# Fitting a minibinder to an anti-sigma factor antagonist

Our target was an anti-sigma factor antagonist from an unclassified Actinomadura. Its site combined loops bearing acidic and hydrophobic side chains with a helical surface of polar, hydrophobic and basic residues.

The target sequence: MTAMSESAGTGPTLSTVVGAAGPWTTVELTGELDLATAPALLDEVAGLIAREAPPRIALEVSRVSFCDSSGINVFIRLWKRAAACGGELVLLRPPARLADLVSRAGLDEHLRVCEALPEVPGATPEPA

The starting binder, 80 residues long: MTIEELFEEISSLIRDFFEDRVDEVDMEFRDHPKDNGHYFFFRVRRDNKPDFEFQFRLRDDLKAEKYLAVAKELFENLRN

This is the structural model for those sequences.
Amino acid sequence: MTAMSESAGTGPTLSTVVGAAGPWTTVELTGELDLATAPALLDEVAGLIAREAPPRIALEVSRVSFCDSSGINVFIRLWKRAAACGGELVLLRPPARLADLVSRAGLDEHLRVCEALPEVPGATPEPA
Amino acid sequence: MTIEELFEEISSLIRDFFEDRVDEVDMEFRDHPKDNGHYFFFRVRRDNKPDFEFQFRLRDDLKAEKYLAVAKELFENLRN
Repeated sequence: MTAMSESAGTGPTLSTVVGAAGPWTTVELTGELDLATAPALLDEVAGLIAREAPPRIALEVSRVSFCDSSGINVFIRLWKRAAACGGELVLLRPPARLADLVSRAGLDEHLRVCEALPEVPGATPEPA
Repeated sequence: MTIEELFEEISSLIRDFFEDRVDEVDMEFRDHPKDNGHYFFFRVRRDNKPDFEFQFRLRDDLKAEKYLAVAKELFENLRN
């Protein structure tokens, strides 16, 4: 009855799985990031940023199969929102094509691209 | 707007962003057989710099004005 998305069979899809790792809120992305899927991602992660003080968001992008420049724009907008709230947004484990796109846009001079979550100085370990 | 108008507007954004230090702006339409999709691909050549490249996947339900709006936002965000 309920599909993962009502539009999943008619165009590109992007799904998200929200989790936590220490001080980080992780958002695992699977699928394609383009003009059709970008608005929903922006809205969802902006909501997460608004609930954290400071927001520490890791976008896990190893399963992103396609990303165009509309996706780069979402990463920039979300990074700026997290920074404005005193936090940070990082890209975790981008595939080679996505890492190249980020680098060619000069974005990696602002937004950190990581293979493992950075340690956060003074962060309190998460209780069980 | 027409595709030619979209190209001209995006080219103007590119030249403004790089402060006219642009040797050439190329636009290609690319087909992707697997997803039956079409792409705008832009390549910006600058002297002694790596090419700056970006692309948008075209969708039948989106108009050229949407792509222009997103391109404007991209360059505004990259500038800051």

Every structure and binding outcome here came from computation, not experiment.

The binder laid its third strand along target D68, S69 and R104, and its second helix across target L35, N73 and I76. Each variant was made by editing the best binder so far, which I'll call the template.

## Around the site: loops, helix and strand

We began with D23E, which was computed to be flat for binding against the starting template. This binder loop position had no steady target contact with either acidic side chain. Elsewhere, binder R59 lost its contact with target P12, at no evident cost.

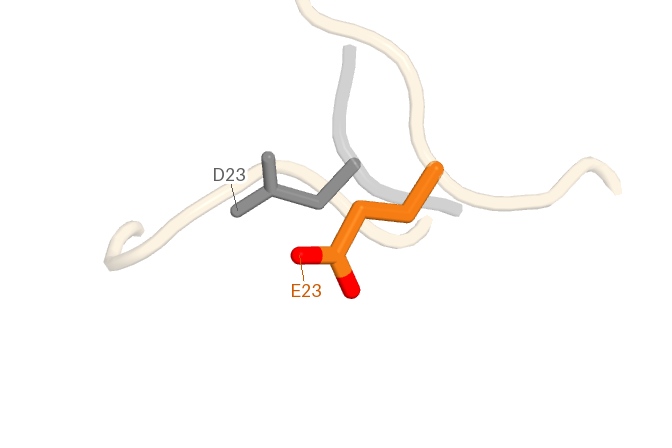
Binder edit D23E, with the old side chain gray and the new one orange; target residues, blue in other close-ups, were too distant to draw. Dashes in these pictures mark polar contacts in a single prediction; only those that persist from model to model count as bonds in the text.

For R57G with E73R, the predicted binding outlook was neutral. Glycine on the binder's third strand gave up salt bridges to target E32 and D34 and packing against F66, keeping only the backbone hydrogen bond to D68. On the helix, the new arginine put a like charge beside target R77, replacing a salt bridge. Binder V70 gained contact with target S69, but that hardly explained such tolerance.

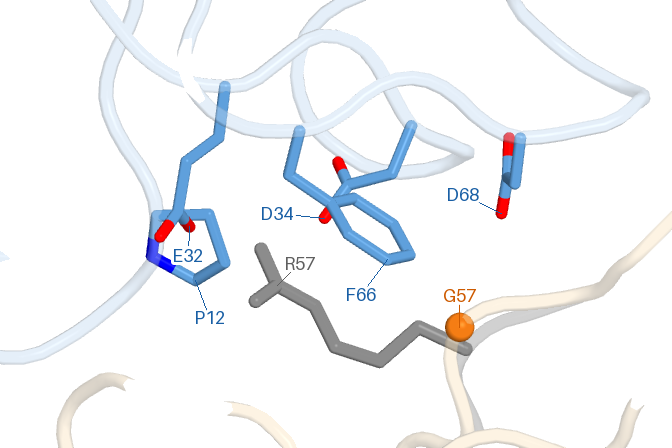
Binder edit R57G with target P12, E32, D34, F66 and D68.

After N77L and N80A, predicted binding remained comparable. Near the end of the binder helix, leucine traded hydrogen bonds to target N73 and K80 for broader packing across N73, I76, R77 and K80, perhaps an even exchange. The binder's terminal residue merely grazed target K80 before and H110 afterward.

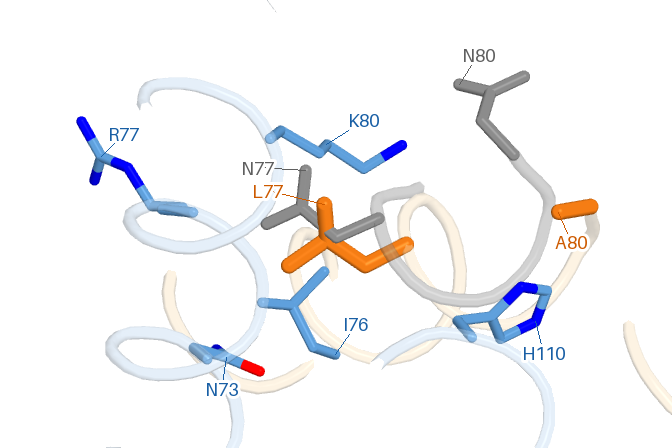
Binder edits N77L and N80A with target N73, I76, R77, K80 and H110.

Applied to the template, E73R with L78I was predicted to disfavor binding. Binder E73 had paired with target R77, while binder L78 had rested against target I76 and A105. The variant could not be placed reliably, so its contacts were unknown. Charge repulsion or a β-branched residue in the helix may have contributed.

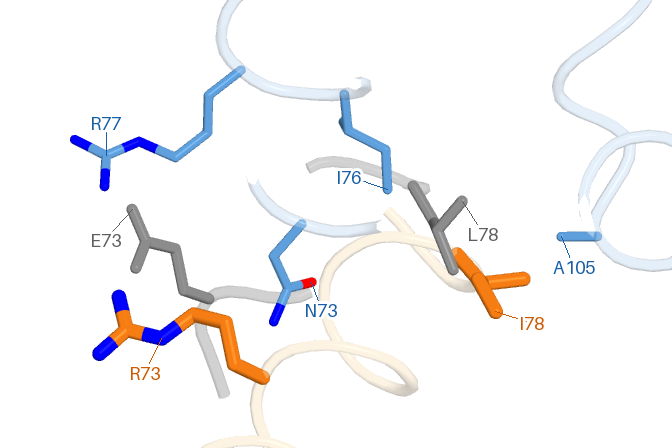
Binder edits E73R and L78I with target N73, I76, R77 and A105.

From what the model said, R57A with E73V likely diminished binding. The edits removed the charges that had paired with target E32, D34 and R77, and no dependable pose emerged. Yet R57G with E73R had lost the same salt bridges harmlessly, so that loss alone was no explanation.

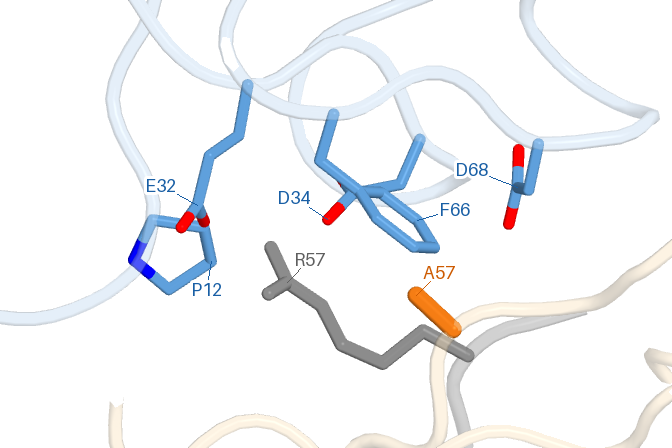
Binder edit R57A with target P12, E32, D34, F66 and D68.

Introducing Q55H and F56P was expected to lower binding greatly. Binder Q55 had lain against target D68 and hydrogen-bonded through its backbone to target S69, which binder F56 also touched. The new arrangement was uncertain. Proline lacks a backbone NH and fits strands poorly, so it may have distorted this stretch, though histidine could have shared the blame.

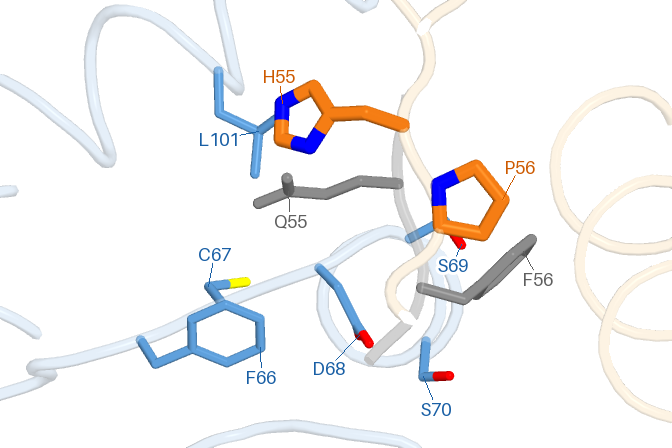
Binder edits Q55H and F56P with target F66, D68, S69 and S70.

## The second helix and its neighbors

Against the template, V70T with N77Q was computed to be flat for binding. Threonine, shaped much like valine, kept the contacts with target L35 and S70. Glutamine lost the hydrogen bond to target N73 but added one to K80 and touched R77. Binder E73 and L74 lost packing against target N73 and I72, respectively, possibly offsetting those gains.

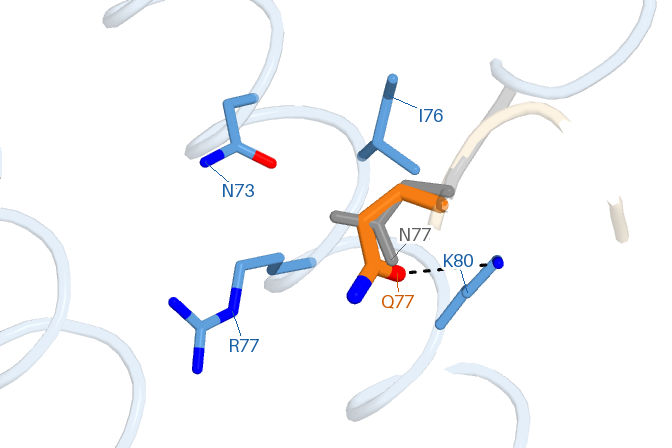
Binder edit N77Q with target N73, I76, R77 and K80.

For E73R with E76M, the modelled binding outlook was negative. Binder E73 had bonded to target N73 and R77, whereas binder E76 had only brushed target K80. Removing two acids near basic residues could have been costly, but there was no trustworthy pose to check.

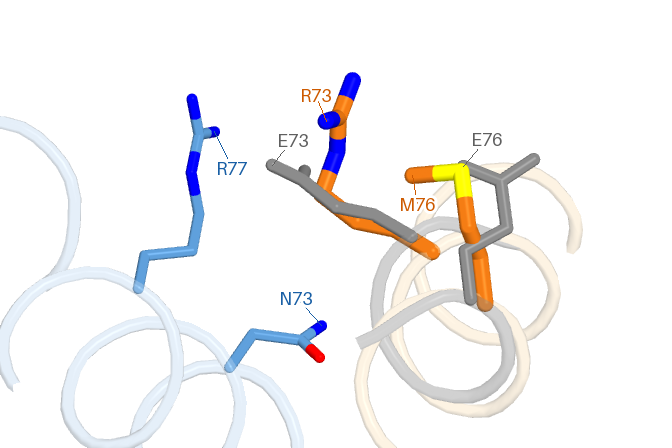
Binder edits E73R and E76M with target N73 and R77.

After F56Y and Y67R, predicted binding deteriorated sharply. On the binder, strand residue F56 had contacted target S69, and helix residue Y67 had covered target L35. With the new placement unresolved, I can only suggest that the added hydroxyl fitted badly, or that arginine was a poor partner for leucine.

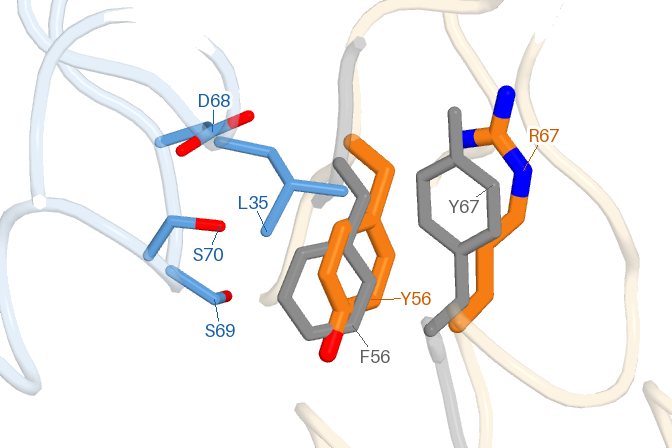
Binder edits F56Y and Y67R with target L35, D68, S69 and S70.

Applied to the template, E73L with L74K strongly disfavored binding in the model. Binder L74 had nestled against target I72 and N73, where burying a lysine's charge would probably be expensive. The acid that paired with target R77 was also gone, and no convincing complex was found.

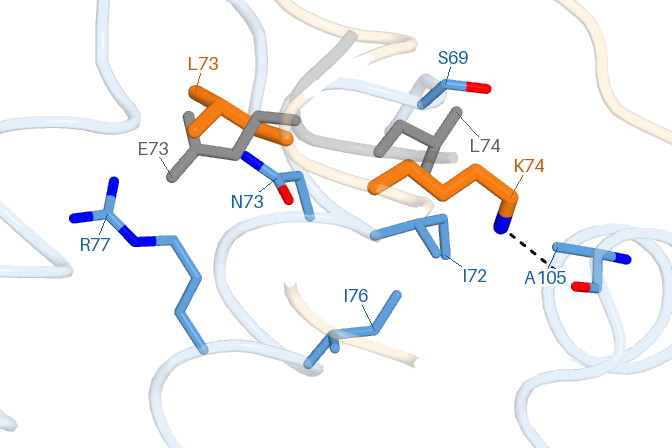
Binder edits L74K and E73L with target I72, N73, I76 and R77.

According to the model, E53F with L74G likely diminished binding. On the binder strand, E53 had lain against target R104, and phenylalanine offered that arginine no opposite charge. Glycine removed the side chain facing target I72 and N73 and may have loosened the helix. The pose was uncertain, and either edit could have been responsible.

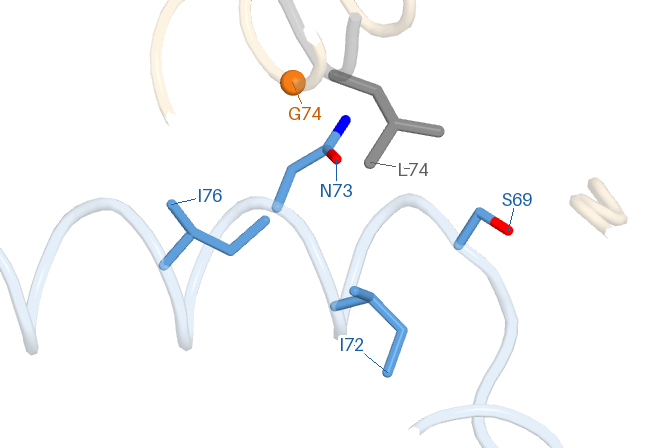
Binder edit L74G with target S69, I72, N73 and I76.

## The third strand and its adjoining loop

Introducing R57Y and R59V was predicted to lower binding. Binder R57 had paired with target E32 and D34, and binder R59, in the following loop, had touched target P12. Losing both positive charges beside an acidic patch was a plausible cause, though no reliable structure supported it.

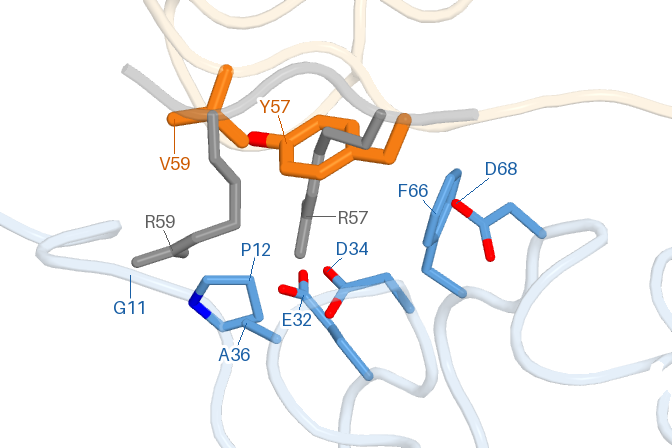
Binder edits R57Y and R59V with target P12, E32, D34 and F66.

R59H alone was computed to be flat for binding against the template. Histidine kept the contact with target P12 and added a hydrogen bond to D34, while binder N77 gained one to target K80. Despite those bonds, the starting design remained our template.

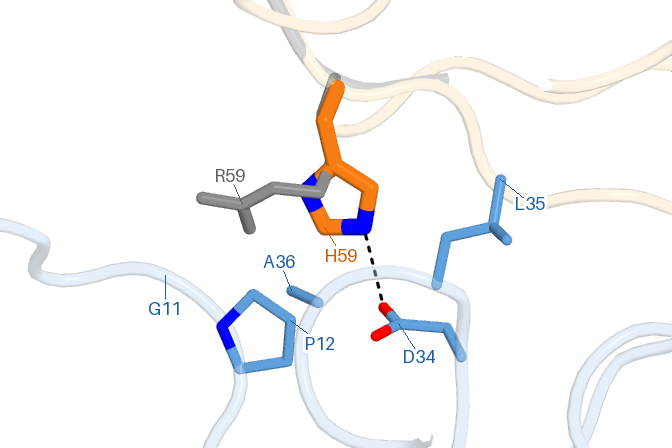
Binder edit R59H with target P12, D34, L35 and A36.

For Q55I, the predicted binding outlook was strongly positive, and this variant became the template. Like glutamine, isoleucine lay against target D68 and hydrogen-bonded through its backbone to S69, so these contacts did not explain the gain. β-branched residues favor strands, and isoleucine may have steadied the backbone that made those bonds.

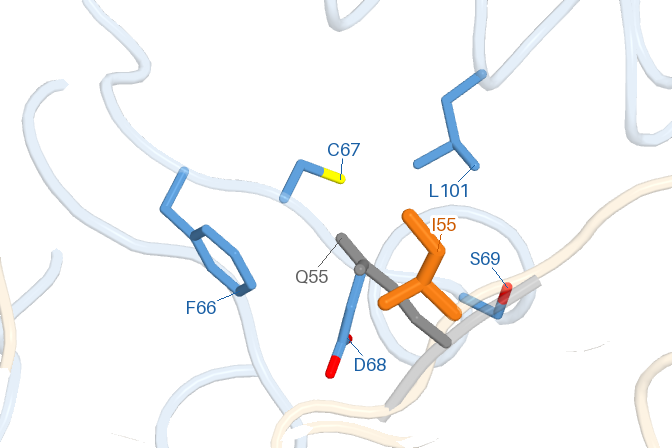
Binder edit Q55I with target F66, C67, D68, S69 and L101.

## Across the helix, sheet and loop

After Y67F and E73R were added to the I55 template, predicted binding deteriorated greatly. One edit removed the hydroxyl from the ring beside target L35, and the other reversed the charge facing target R77. The binder had no well-defined placement, and the two effects could not be separated.

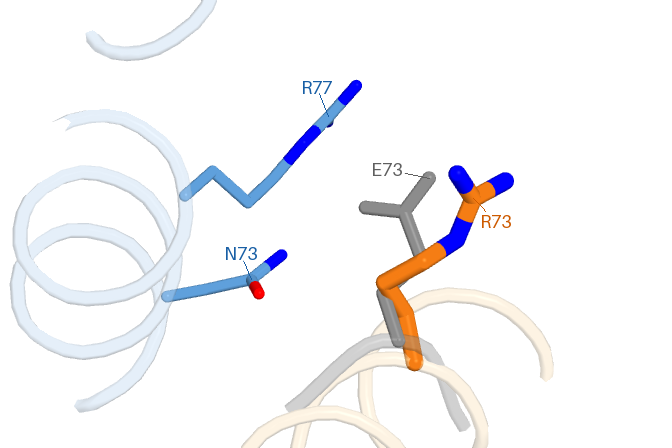
Binder edit E73R with target N73 and R77.

Applied to the template, R59H with V70A was modelled as binding-neutral. Histidine replaced a salt bridge to target D34 with a hydrogen bond, touching P12 as well as A36. Alanine kept contact with target L35 and exchanged packing against S70 and N73 for a backbone hydrogen bond to N73. Other shifts also seemed to balance, with binder L78 replacing F52 against target A105.

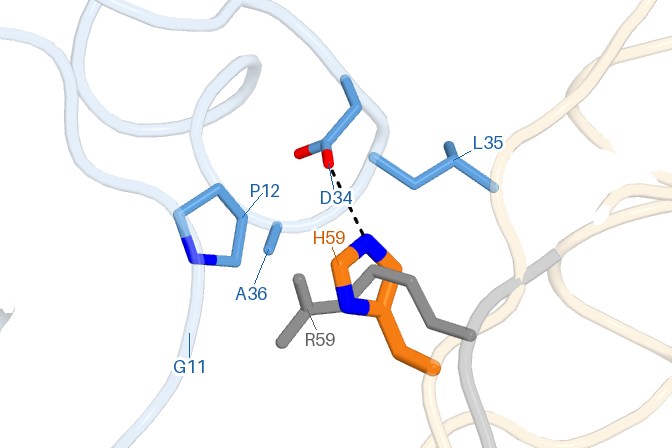
Binder edit R59H with target G11, P12, D34, L35 and A36.

From what the model said, G37Y with E73D likely enhanced binding, and both edits were carried forward. On the binder's second strand, tyrosine just reached target P12 and E32, where glycine had made no steady contact. The shorter aspartate kept the hydrogen bond to target N73 and the salt bridge to R77, without glutamate's packing. Neither edit was tested alone, so neither earned sole credit.

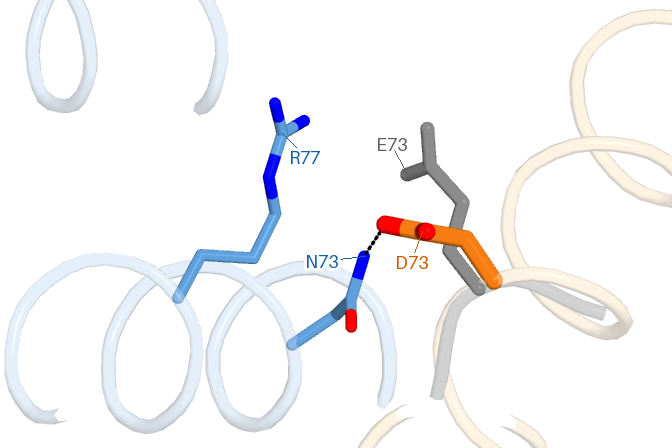
Binder edit E73D with target N73 and R77.

Introducing F54H was expected to leave binding intact. On the third strand, histidine retained phenylalanine's contact with target S69, touched A105, and hydrogen-bonded to S69 and the A105 backbone. Binder L78 gained contact with target I76, while binder F56 lost target S70. Stripping water from a polar ring may have cancelled the benefit of the new bonds, and the template kept F54.

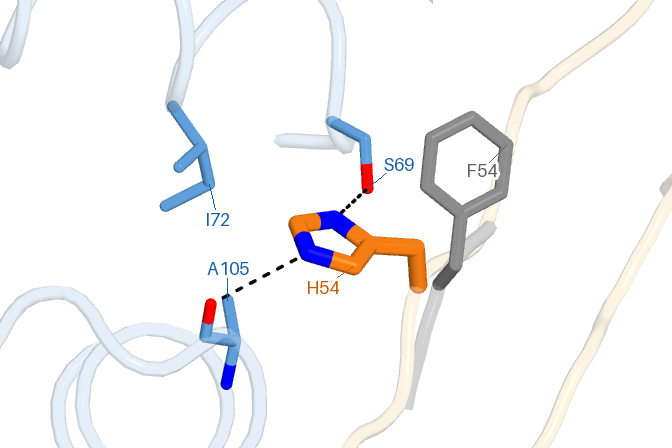
Binder edit F54H with target S69, I72 and A105.

Against the template, R59H with L62I was computed to be positive for binding, and both loop edits were kept. Histidine preserved the contacts with target P12 and A36 and added packing and a hydrogen bond to D34. Isoleucine, like leucine, sat against target L35 and A36. R59H had been neutral on its own earlier, so the gain may have depended on L62I or on the changed template.

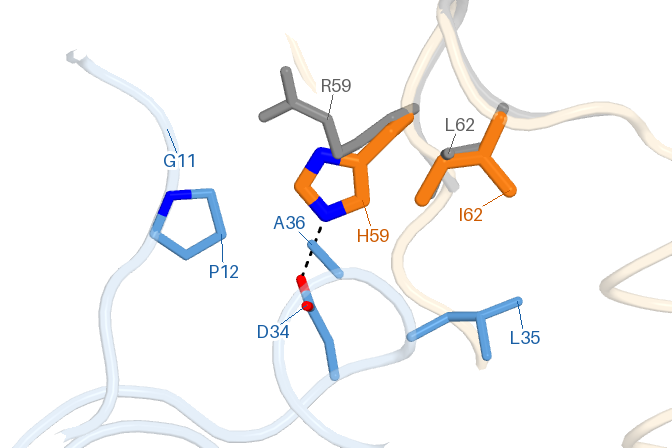
Binder edits R59H and L62I with target P12, D34, L35 and A36.

## The whole interface

That variant was the best overall. It carried G37Y, Q55I, R59H, L62I and E73D, had a confidently modelled interface, and was predicted to bind far better than the start.

Its sequence: MTIEELFEEISSLIRDFFEDRVDEVDMEFRDHPKDNYHYFFFRVRRDNKPDFEFIFRLHDDIKAEKYLAVAKDLFENLRN

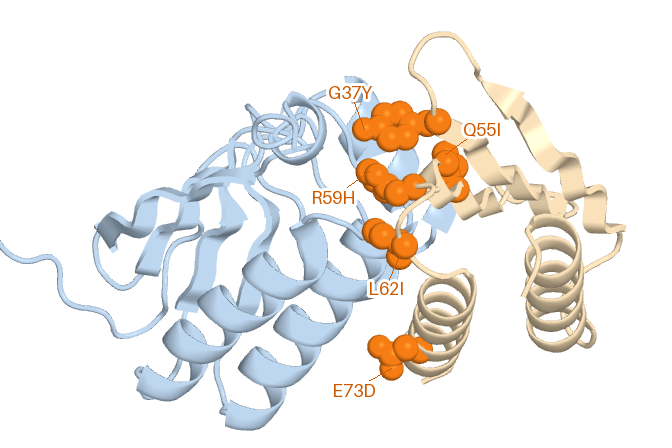
The final complex, with the target pale blue, the binder pale orange and side chains that differed from the start as orange spheres.

So what did this target want? The predictions favored a binder strand whose backbone, at positions 53, 55 and 57, hydrogen-bonded to target R104, S69 and D68, with isoleucine at 55 the clearest single gain. Around it, the best binder kept aromatic residues at 39, 52, 54 and 56, and covered target L35 with I62, Y67 and V70.

The favored design also met the target's acidic loop with R57 and H59, although the arginine was dispensable in one pairing. Its helix offered an acid at 73 to target R77, and leucine at 74 to target N73. Binder positions 54, 70 and 77 tolerated the alternatives tried, and extra hydrogen bonds did not guarantee a gain.

The warnings all came from paired edits, so they were less certain. The predictions argued against proline in the binder strand, lysine or glycine at 74, replacing Y67 and, in most combinations, giving up the negative charge at 73.